# Editing a minibinder against a Butyrivibrio virus D5 protein-like target

The target is a virus D5 protein-like sequence, possibly a single domain, from an unclassified Butyrivibrio.

Target sequence: MDFFESDGYIVFDENAITTTKYLYEAYRRWGEDNLVKIRSESSFSKEVRQRADKLGITYMKNASIEGKSTQGYKGIYAKHIMIMLLMPWEYK

Starting binder: DREELIEELEEIVRDLHINANNYKKAVKKVKKVLKKMSPEDRKRVIKALLEIAKAQQRDRLEKELEKLLQ

The two are predicted to dock like this:
Amino acid sequence: MDFFESDGYIVFDENAITTTKYLYEAYRRWGEDNLVKIRSESSFSKEVRQRADKLGITYMKNASIEGKSTQGYKGIYAKHIMIMLLMPWEYK
Amino acid sequence: DREELIEELEEIVRDLHINANNYKKAVKKVKKVLKKMSPEDRKRVIKALLEIAKAQQRDRLEKELEKLLQ
């Protein structure tokens, strides 16, 4: 089972920039939901960079967000938060 | 209309990842969607959007969203 093939956690969009920390949060949620052992952030980041060209993702050491530099990935965004927003409405 | 609200929220989440420094436009979209919700649902949505803003290091957007919780 591959995080980058998940339907509920990520979307590929060439204009999107997602911080390294937020993409890792989506990966952790995916692993917890699917009972998969999650890797450390450093190990996960190495895997993303190794697969970046095949996935259409670009690692940016100095992505600019609101005028501040941070590490990010261009070409992908996380959507698992939207699932959490929808679930409470059904249970309450 | 529940599915229409979901689509609007998905578009807002996507916009938070696109390199647009125009947080004022994002806040306008959020406010329009929030008006269609109960006060309880508004708090849940704002808190979720705050988590995204913090994780994406959108400090100005985060400050505007915090005002909506007051």
């Amino acid at each position: 089972m591959d995080f980058f093939e998940s339907d509920g956690y990520i979307v590929f969009d060439e204009n999107a920039i997602t911080t390294t920390k937020y993409l890792y949060e989506a990966y952790r949620r995916w692993g917890e939901d699917n009972l998969v052992k999650i890797r450390s952030e450093s190990s996960f980041s190495k895997e993303v960079r190794q697969r970046a060209d095949k996935l259409g993702i670009t690692y940016m050491k100095n992505a600019s967000i609101e005028g501040k530099s941070t590490q990010g990935y261009k070409g992908i965004y996380a959507k698992h938060i939207m699932i959490m927003l929808l679930m409470p409405w059904e249970y309450k | 209309d529940r599915e229409e609200l979901i689509e609007e929220l998905e578009e807002i989440v996507r916009d938070l990842h696109i390199n647009a420094n125009n947080y004022k436009k994002a806040v306008k979209k959020v406010k329009k969607v929030l008006k269609k919700m109960s006060p309880e649902d508004r708090k849940r949505v704002i808190k979720a959007l705050l988590e995204i803003a913090k994780a994406q290091q959108r400090d100005r957007l985060e400050k505007e969203l915090e005002k909506l919780l007051q």

Every structure and binding outcome here comes from a model, not from a measurement.

## Binder helices 1 and 3

Which way does predicted affinity move with leucine in place of the binder's Ala48? Upward. In helix 3, alanine reaches only the target's Leu85, whereas leucine also lies against Ile81 and Met84. The larger side chain probably buries more of this hydrophobic helical surface. Binder Val13 also picks up target Lys79 and Ile81. This mutant becomes the running best.

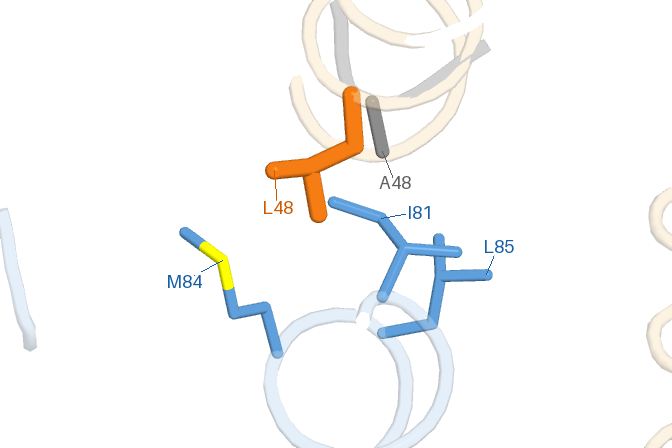
Leucine in place of Ala48 beside target Ile81, Met84 and Leu85, with the old side chain gray, the new one orange and target residues blue. Here and below, any dashes link polar atoms that lie close in one sampled model; a bond that most other predictions lack is treated as absent in the text.

Does the mutant with aspartate in place of His17 gain or lose affinity relative to the running best? It is predicted to lose a great deal, and no reliable complex emerges. This helix 1 histidine pairs its backbone with target Ile17, rests against Thr18, Tyr22 and Tyr77, and hydrogen-bonds to the Ala78 backbone. A negative charge may be costly to bury among those aromatic rings. The edit is dropped.

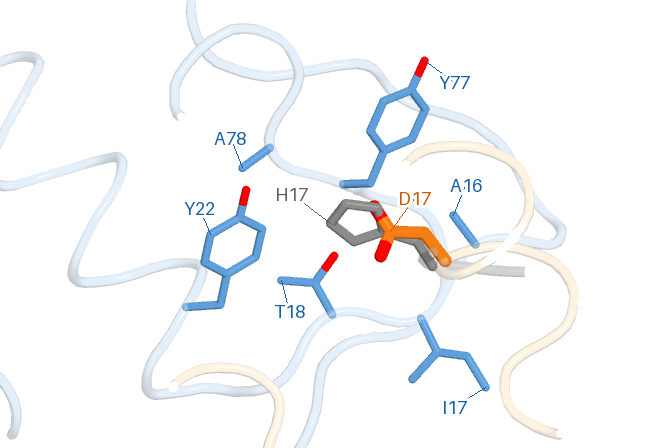
Aspartate in place of His17, with target Ile17, Thr18, Tyr22, Tyr77 and Ala78.

Is alanine in place of Leu9 neutral for binding? No, it is predicted to be detrimental. Leucine covers target Met82 from helix 1, while alanine only grazes Leu85. New hydrogen bonds from binder Ala20 and Asn21 apparently cannot make up for the lost hydrophobic contact, and Leu9 stays.

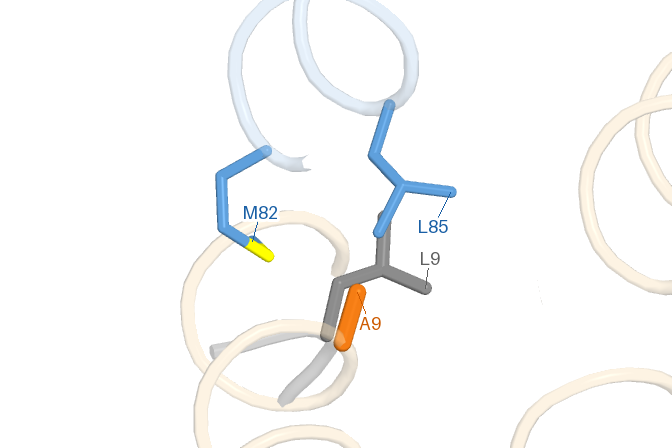
Alanine in place of Leu9, with target Met82 and Leu85.

## The junction of binder helices 3 and 4

With asparagine in place of Asp59, does the binder hold the target as well as the running best does? Yes, about as well, by prediction. Both residues hydrogen-bond through their backbone to target Glu66, but only aspartate forms a salt bridge with Lys68. That bridge seems to add little, as is common where water competes for charges. The running best keeps Asp59.

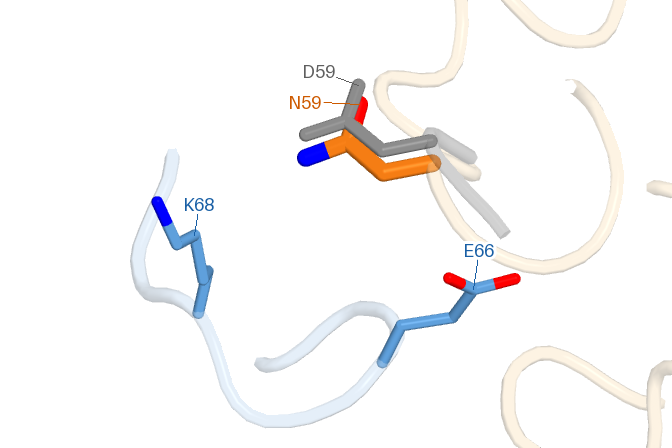
Asparagine in place of Asp59, with target Glu66 and Lys68.

Where does phenylalanine in place of Arg58 send the predicted affinity? Downward. The loop arginine lies along target Glu66 and pairs with its charge, while phenylalanine touches Ile65 instead. Binder Asp59 ends up near the like-charged Glu66, and binder Ile6 and Leu9 lose target Leu86 and Met82. Arginine may both offset the negative charge here and steady the wider pose, so it is retained.

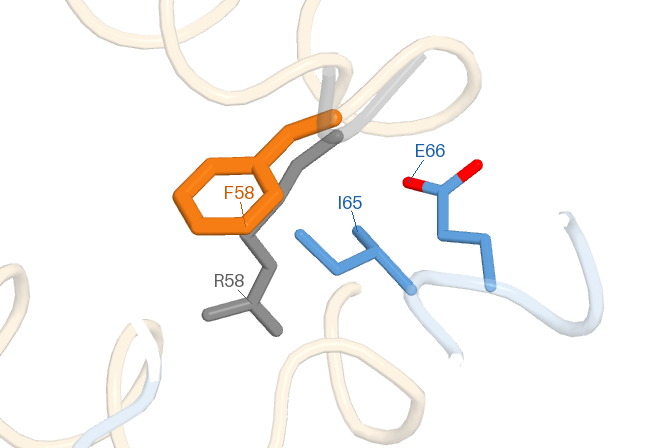
Phenylalanine in place of Arg58, with target Ile65 and Glu66.

## The target's strands and the Met82 patch

Is affinity gained or lost with asparagine in place of His17, proline in place of Ala20 and aspartate in place of Ala55? Much is lost in the prediction, which finds no convincing pose. In the running best, Ala20 brushes target Ile65 and Glu66, and Ala55 sits against Tyr22 with its backbone bonded to Thr19. Proline could distort the loop, aspartate could be unwelcome beside Tyr22, or asparagine could fit poorly at Tyr77. The effects cannot be separated, and none of the edits is kept.

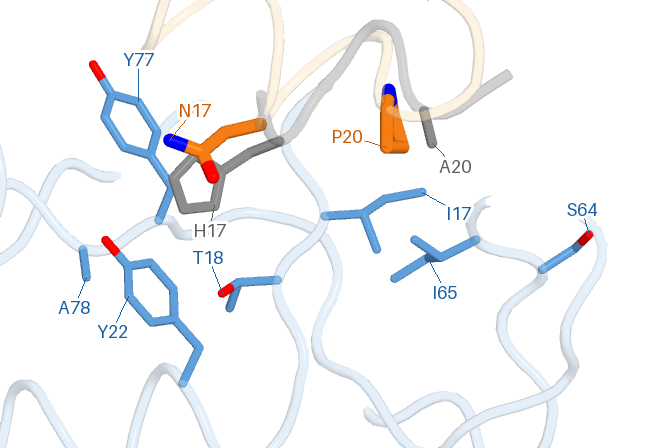
Asparagine in place of His17 and proline in place of Ala20, with target Ile17, Tyr22, Ile65 and Tyr77.

Is it neutral to put phenylalanine in place of Leu9, glutamate in place of Asp41 and alanine in place of Arg60? No, the predicted harm is large. Phenylalanine keeps target Met82 and adds Leu86, and glutamate gives up a faint contact with Trp89. Alanine keeps the backbone bond to Glu66 but no longer lies against it. Binder Val13 also loses target Lys79 and Ile81, perhaps because the bulky ring shifts helix 1. These changes do not single out a cause, and the mutant is set aside.

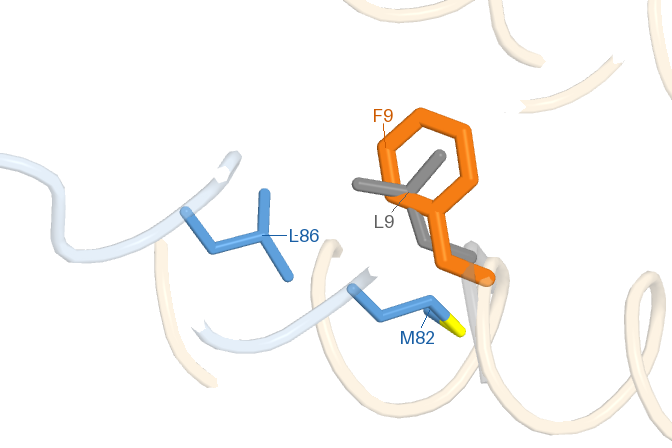
Phenylalanine in place of Leu9, with target Met82 and Leu86.

Does the binder hold on as well with valine in place of Ala20, leucine in place of Gln56 and glutamate in place of Arg58? No, it is predicted to hold far less well, with no dependable pose. Gln56 hydrogen-bonds to the backbone of target Ile17 and Thr19, which a leucine side chain cannot do. Glutamate at 58 would face the like charge of Glu66. Either could explain the loss, and valine may contribute too. The running best is unchanged.

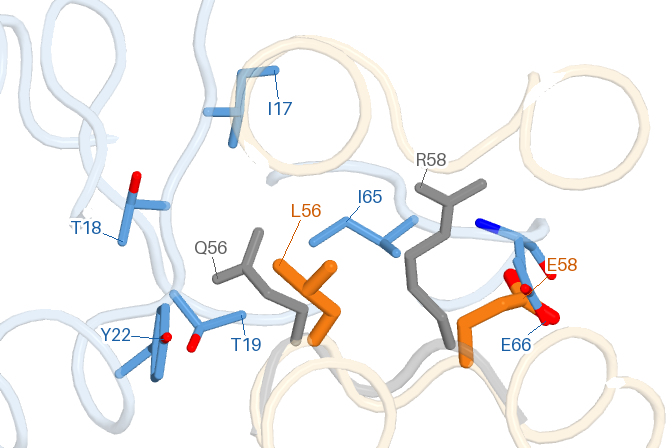
Leucine in place of Gln56 and glutamate in place of Arg58, laid onto the earlier design's pose, with target Ile17, Thr19, Tyr22 and Glu66.

How does predicted affinity shift with arginine in place of Gln56? Sharply downward, and the model cannot place the binder with confidence. Besides bonding to the target strand, this helix 3 glutamine nestles against Thr18 and Tyr22. Its neutral amide can both donate and accept hydrogen bonds, whereas arginine's longer, charged side chain only donates. The site probably needs glutamine's size and bonding pattern, and Gln56 stays.

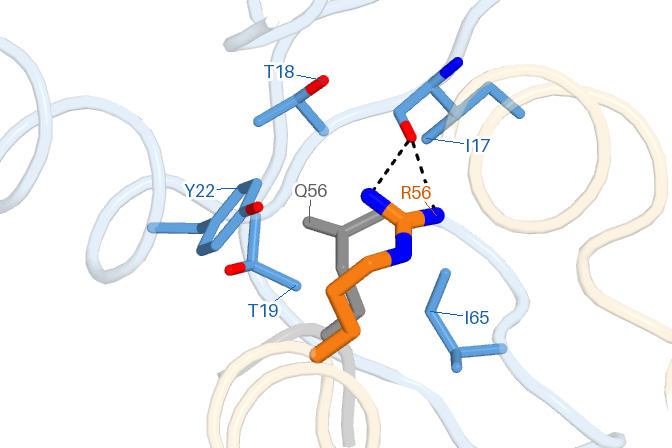
Arginine in place of Gln56, with target Ile17, Thr18, Thr19 and Tyr22.

Does methionine in place of Ala20 gain or lose affinity? Neither, according to the prediction. Alanine only skims target Ile65 and Glu66, while methionine settles against Ile65. The loop evidently has room for a longer side chain, but the added contact brings no clear benefit, so alanine remains.

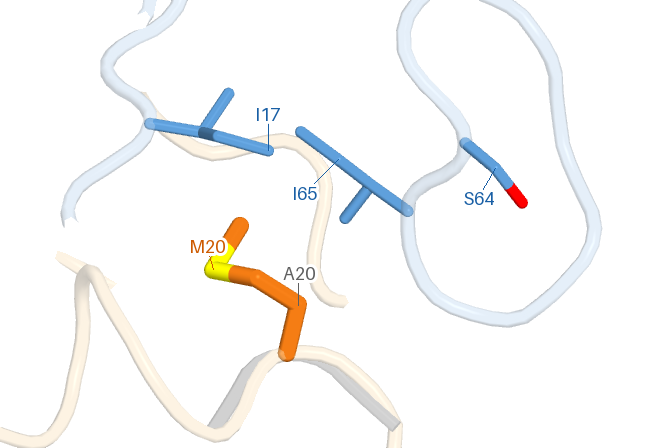
Methionine in place of Ala20, with target Ile17, Ser64 and Ile65.

Is the mutant with alanine in place of Ile6, serine in place of His17 and lysine in place of Leu48 a neutral change? No, predicted binding is far weaker. Alanine loses target Leu86. Serine keeps the backbone pairing with Ile17 and the Tyr77 contact, but not Thr18, Tyr22 or Ala78. Lysine retains only Ile81 from leucine's patch and brings a charge to it. Lost hydrophobic burial is a plausible cause, though no edit is isolated, and all are discarded.

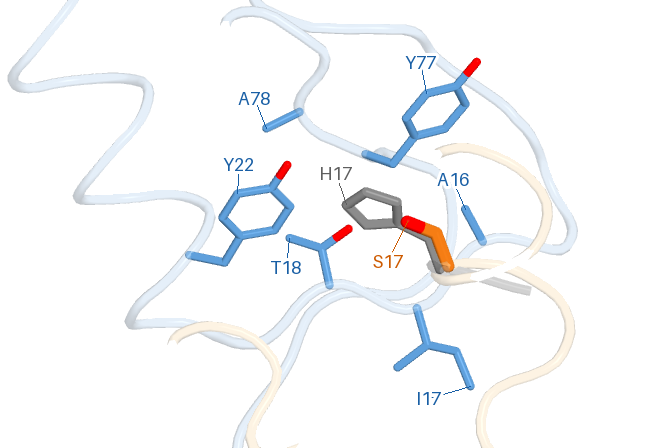
Serine in place of His17, with target Ile17, Thr18, Tyr22, Tyr77 and Ala78.

With alanine in place of His17, phenylalanine in place of Leu49 and lysine in place of Arg60, does the binder hold on as well as before? Yes, and it is predicted to do better. Alanine keeps only the backbone pairing with target Ile17 and the Tyr77 contact. Neither residue at 49 steadily touches the target, and lysine meets Glu66 much as arginine does. Elsewhere, binder Val13 trades target Ile81 for Tyr77, while binder Ala20 and Asn21 gain hydrogen bonds to the backbone of Glu66 and Gly67. Similar bonds appear in weaker mutants, so the contacts do not fully explain the gain. All three edits pass into the new running best.

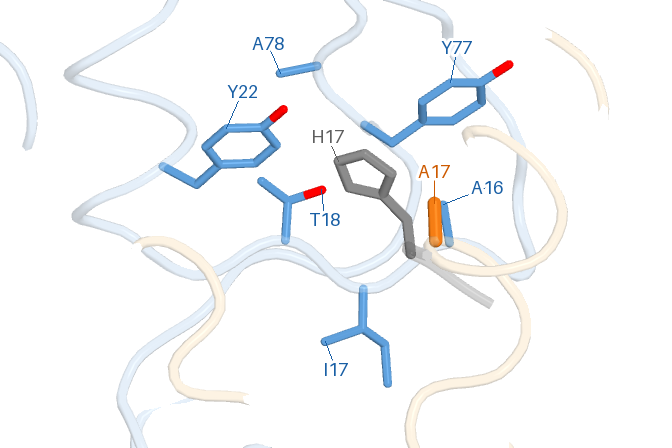
Alanine in place of His17, with target Ile17, Thr18, Tyr22, Tyr77 and Ala78.

## The rim and the loop after binder helix 1

In which direction does glutamate in place of Lys54 move predicted affinity? Steeply downward, leaving no trustworthy pose. This helix 3 lysine makes only a glancing contact with target Lys21, which does not account for so large an effect. Reversing the charge may upset the binder's own structure or its wider electrostatic fit. Lys54 is kept.

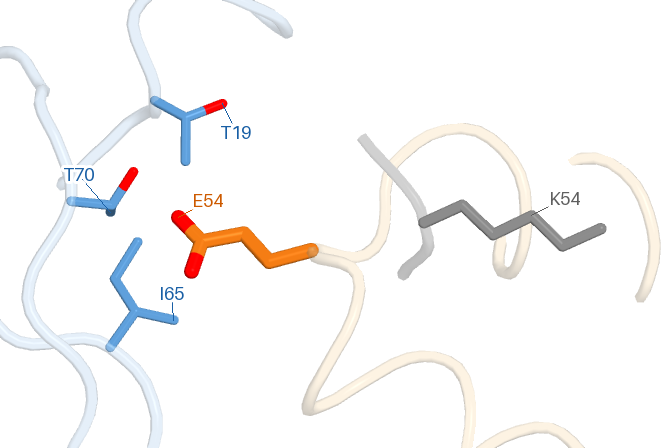
Glutamate in place of Lys54, laid onto the earlier design's pose, with target Thr19, Ile65 and Thr70.

Does the binder gain or lose with isoleucine in place of Leu5, arginine in place of Ile6 and aspartate in place of Gln57? It loses heavily in predicted affinity, and its placement becomes uncertain. Leu5 has no lasting target contact, but Ile6 rests on target Leu86, and the loop residue Gln57 hydrogen-bonds to Lys68 and Thr70. A charge against Leu86 or a shorter reach toward Thr70 could be responsible. None of these edits goes forward.

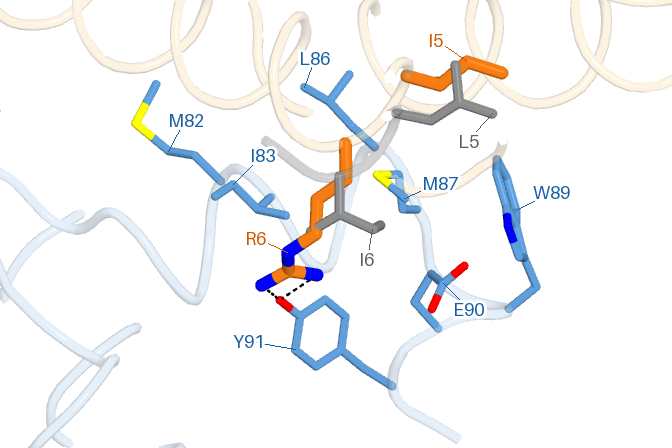
Arginine in place of Ile6 and isoleucine in place of Leu5, with target Met82, Leu86 and Trp89.

Is proline in place of Asn19 neutral for binding? No, it is predicted to be very damaging. Asparagine has no steady contact with the target, and proline actually gains one with Ile17. However, binder Ile18 loses target Ala16, and binder Ala20 loses both Ile65 and its backbone bond to Glu66. Proline's rigid ring probably bends the loop out of its binding shape, so Asn19 stays.

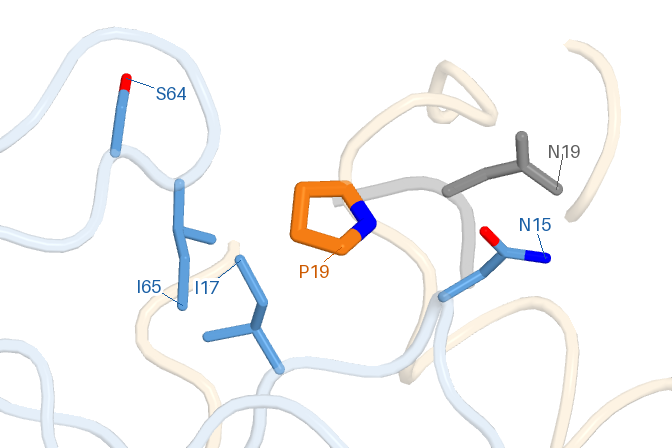
Proline in place of Asn19, with target Asn15, Ile17, Ser64 and Ile65.

Is the hold as good with tyrosine in place of Asn21, methionine in place of Ile52 and alanine in place of Asp59? No, the predicted hold is much weaker. Tyrosine loses asparagine's hydrogen bonds to the backbone of target Glu66 and Gly67, and binder Ala20 also comes away. Methionine keeps Tyr22 but not Ile81. Alanine gives up the Lys68 salt bridge, which the earlier asparagine mutant did without. That points tentatively to positions 21 and 52, and the running best stands.

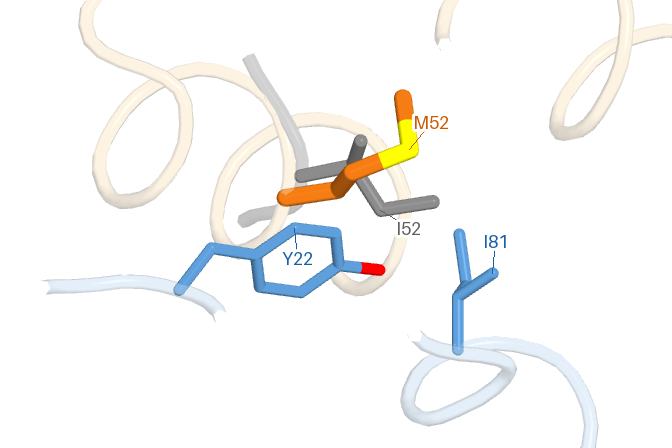
Methionine in place of Ile52, with target Tyr22 and Ile81.

Which way does predicted affinity go with histidine in place of Ala17? It stays about where it is. Histidine keeps the backbone pairing with target Ile17 and the Tyr77 contact, and adds Ala16, Thr18, Tyr22 and Ala78. Meanwhile, binder Val13 loses target Tyr77 and binder Asn21 loses Gly67. Since either residue serves, the earlier three-edit gain probably comes from Phe49, Lys60 or both. Alanine is retained.

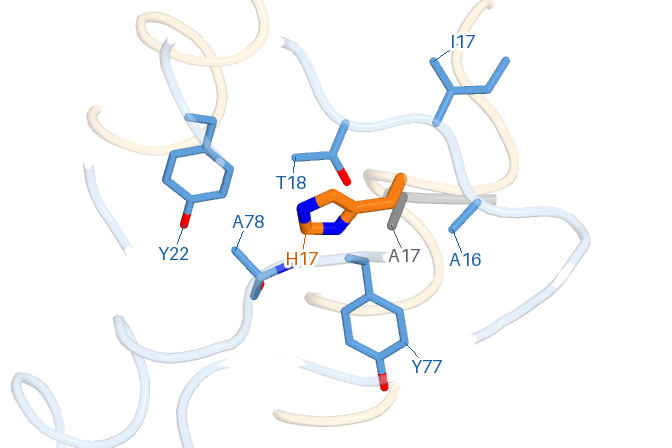
Histidine in place of Ala17, with target Ala16, Ile17, Thr18, Tyr22, Tyr77 and Ala78.

## The whole interface

The best design overall carries Ala17, Leu48, Phe49 and Lys60. It is predicted to bind far better than the starting binder, with a confidently modelled interface.

Final binder: DREELIEELEEIVRDLAINANNYKKAVKKVKKVLKKMSPEDRKRVIKLFLEIAKAQQRDKLEKELEKLLQ

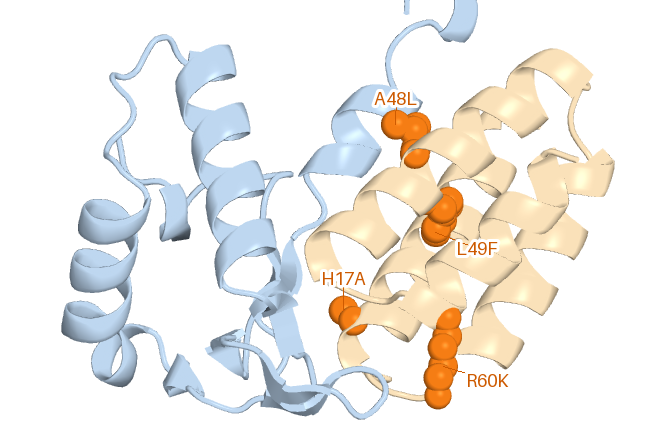
The final complex, with the target pale blue, the binder pale orange and side chains that differ from the start as orange spheres.

The predictions favor hydrophobic side chains over the target's helical patch from Ile81 to Leu86. Leucine at binder positions 48 and 9 does better than alanine, and Ile6 and Ile52 extend the coverage, though neither is tested alone.

Along the target strand from Ile17 to Thr19, they favor glutamine at binder position 56 and alanine or histidine at 17. Near target Glu66, they favor arginine at 58 and a loop that keeps Asn19, Ala20 and Asn21 in their backbone-binding shape. Binder positions 20 and 59 have some latitude, accepting methionine and asparagine respectively.

The predictions argue against aspartate at binder position 17, proline at 19, glutamate at 54, arginine at 56 and phenylalanine at 58. With less certainty, they also argue against charges on the hydrophobic patch. Extra contacts alone are no guarantee of better predicted binding, especially when they disturb a neighbor's hydrogen bonds.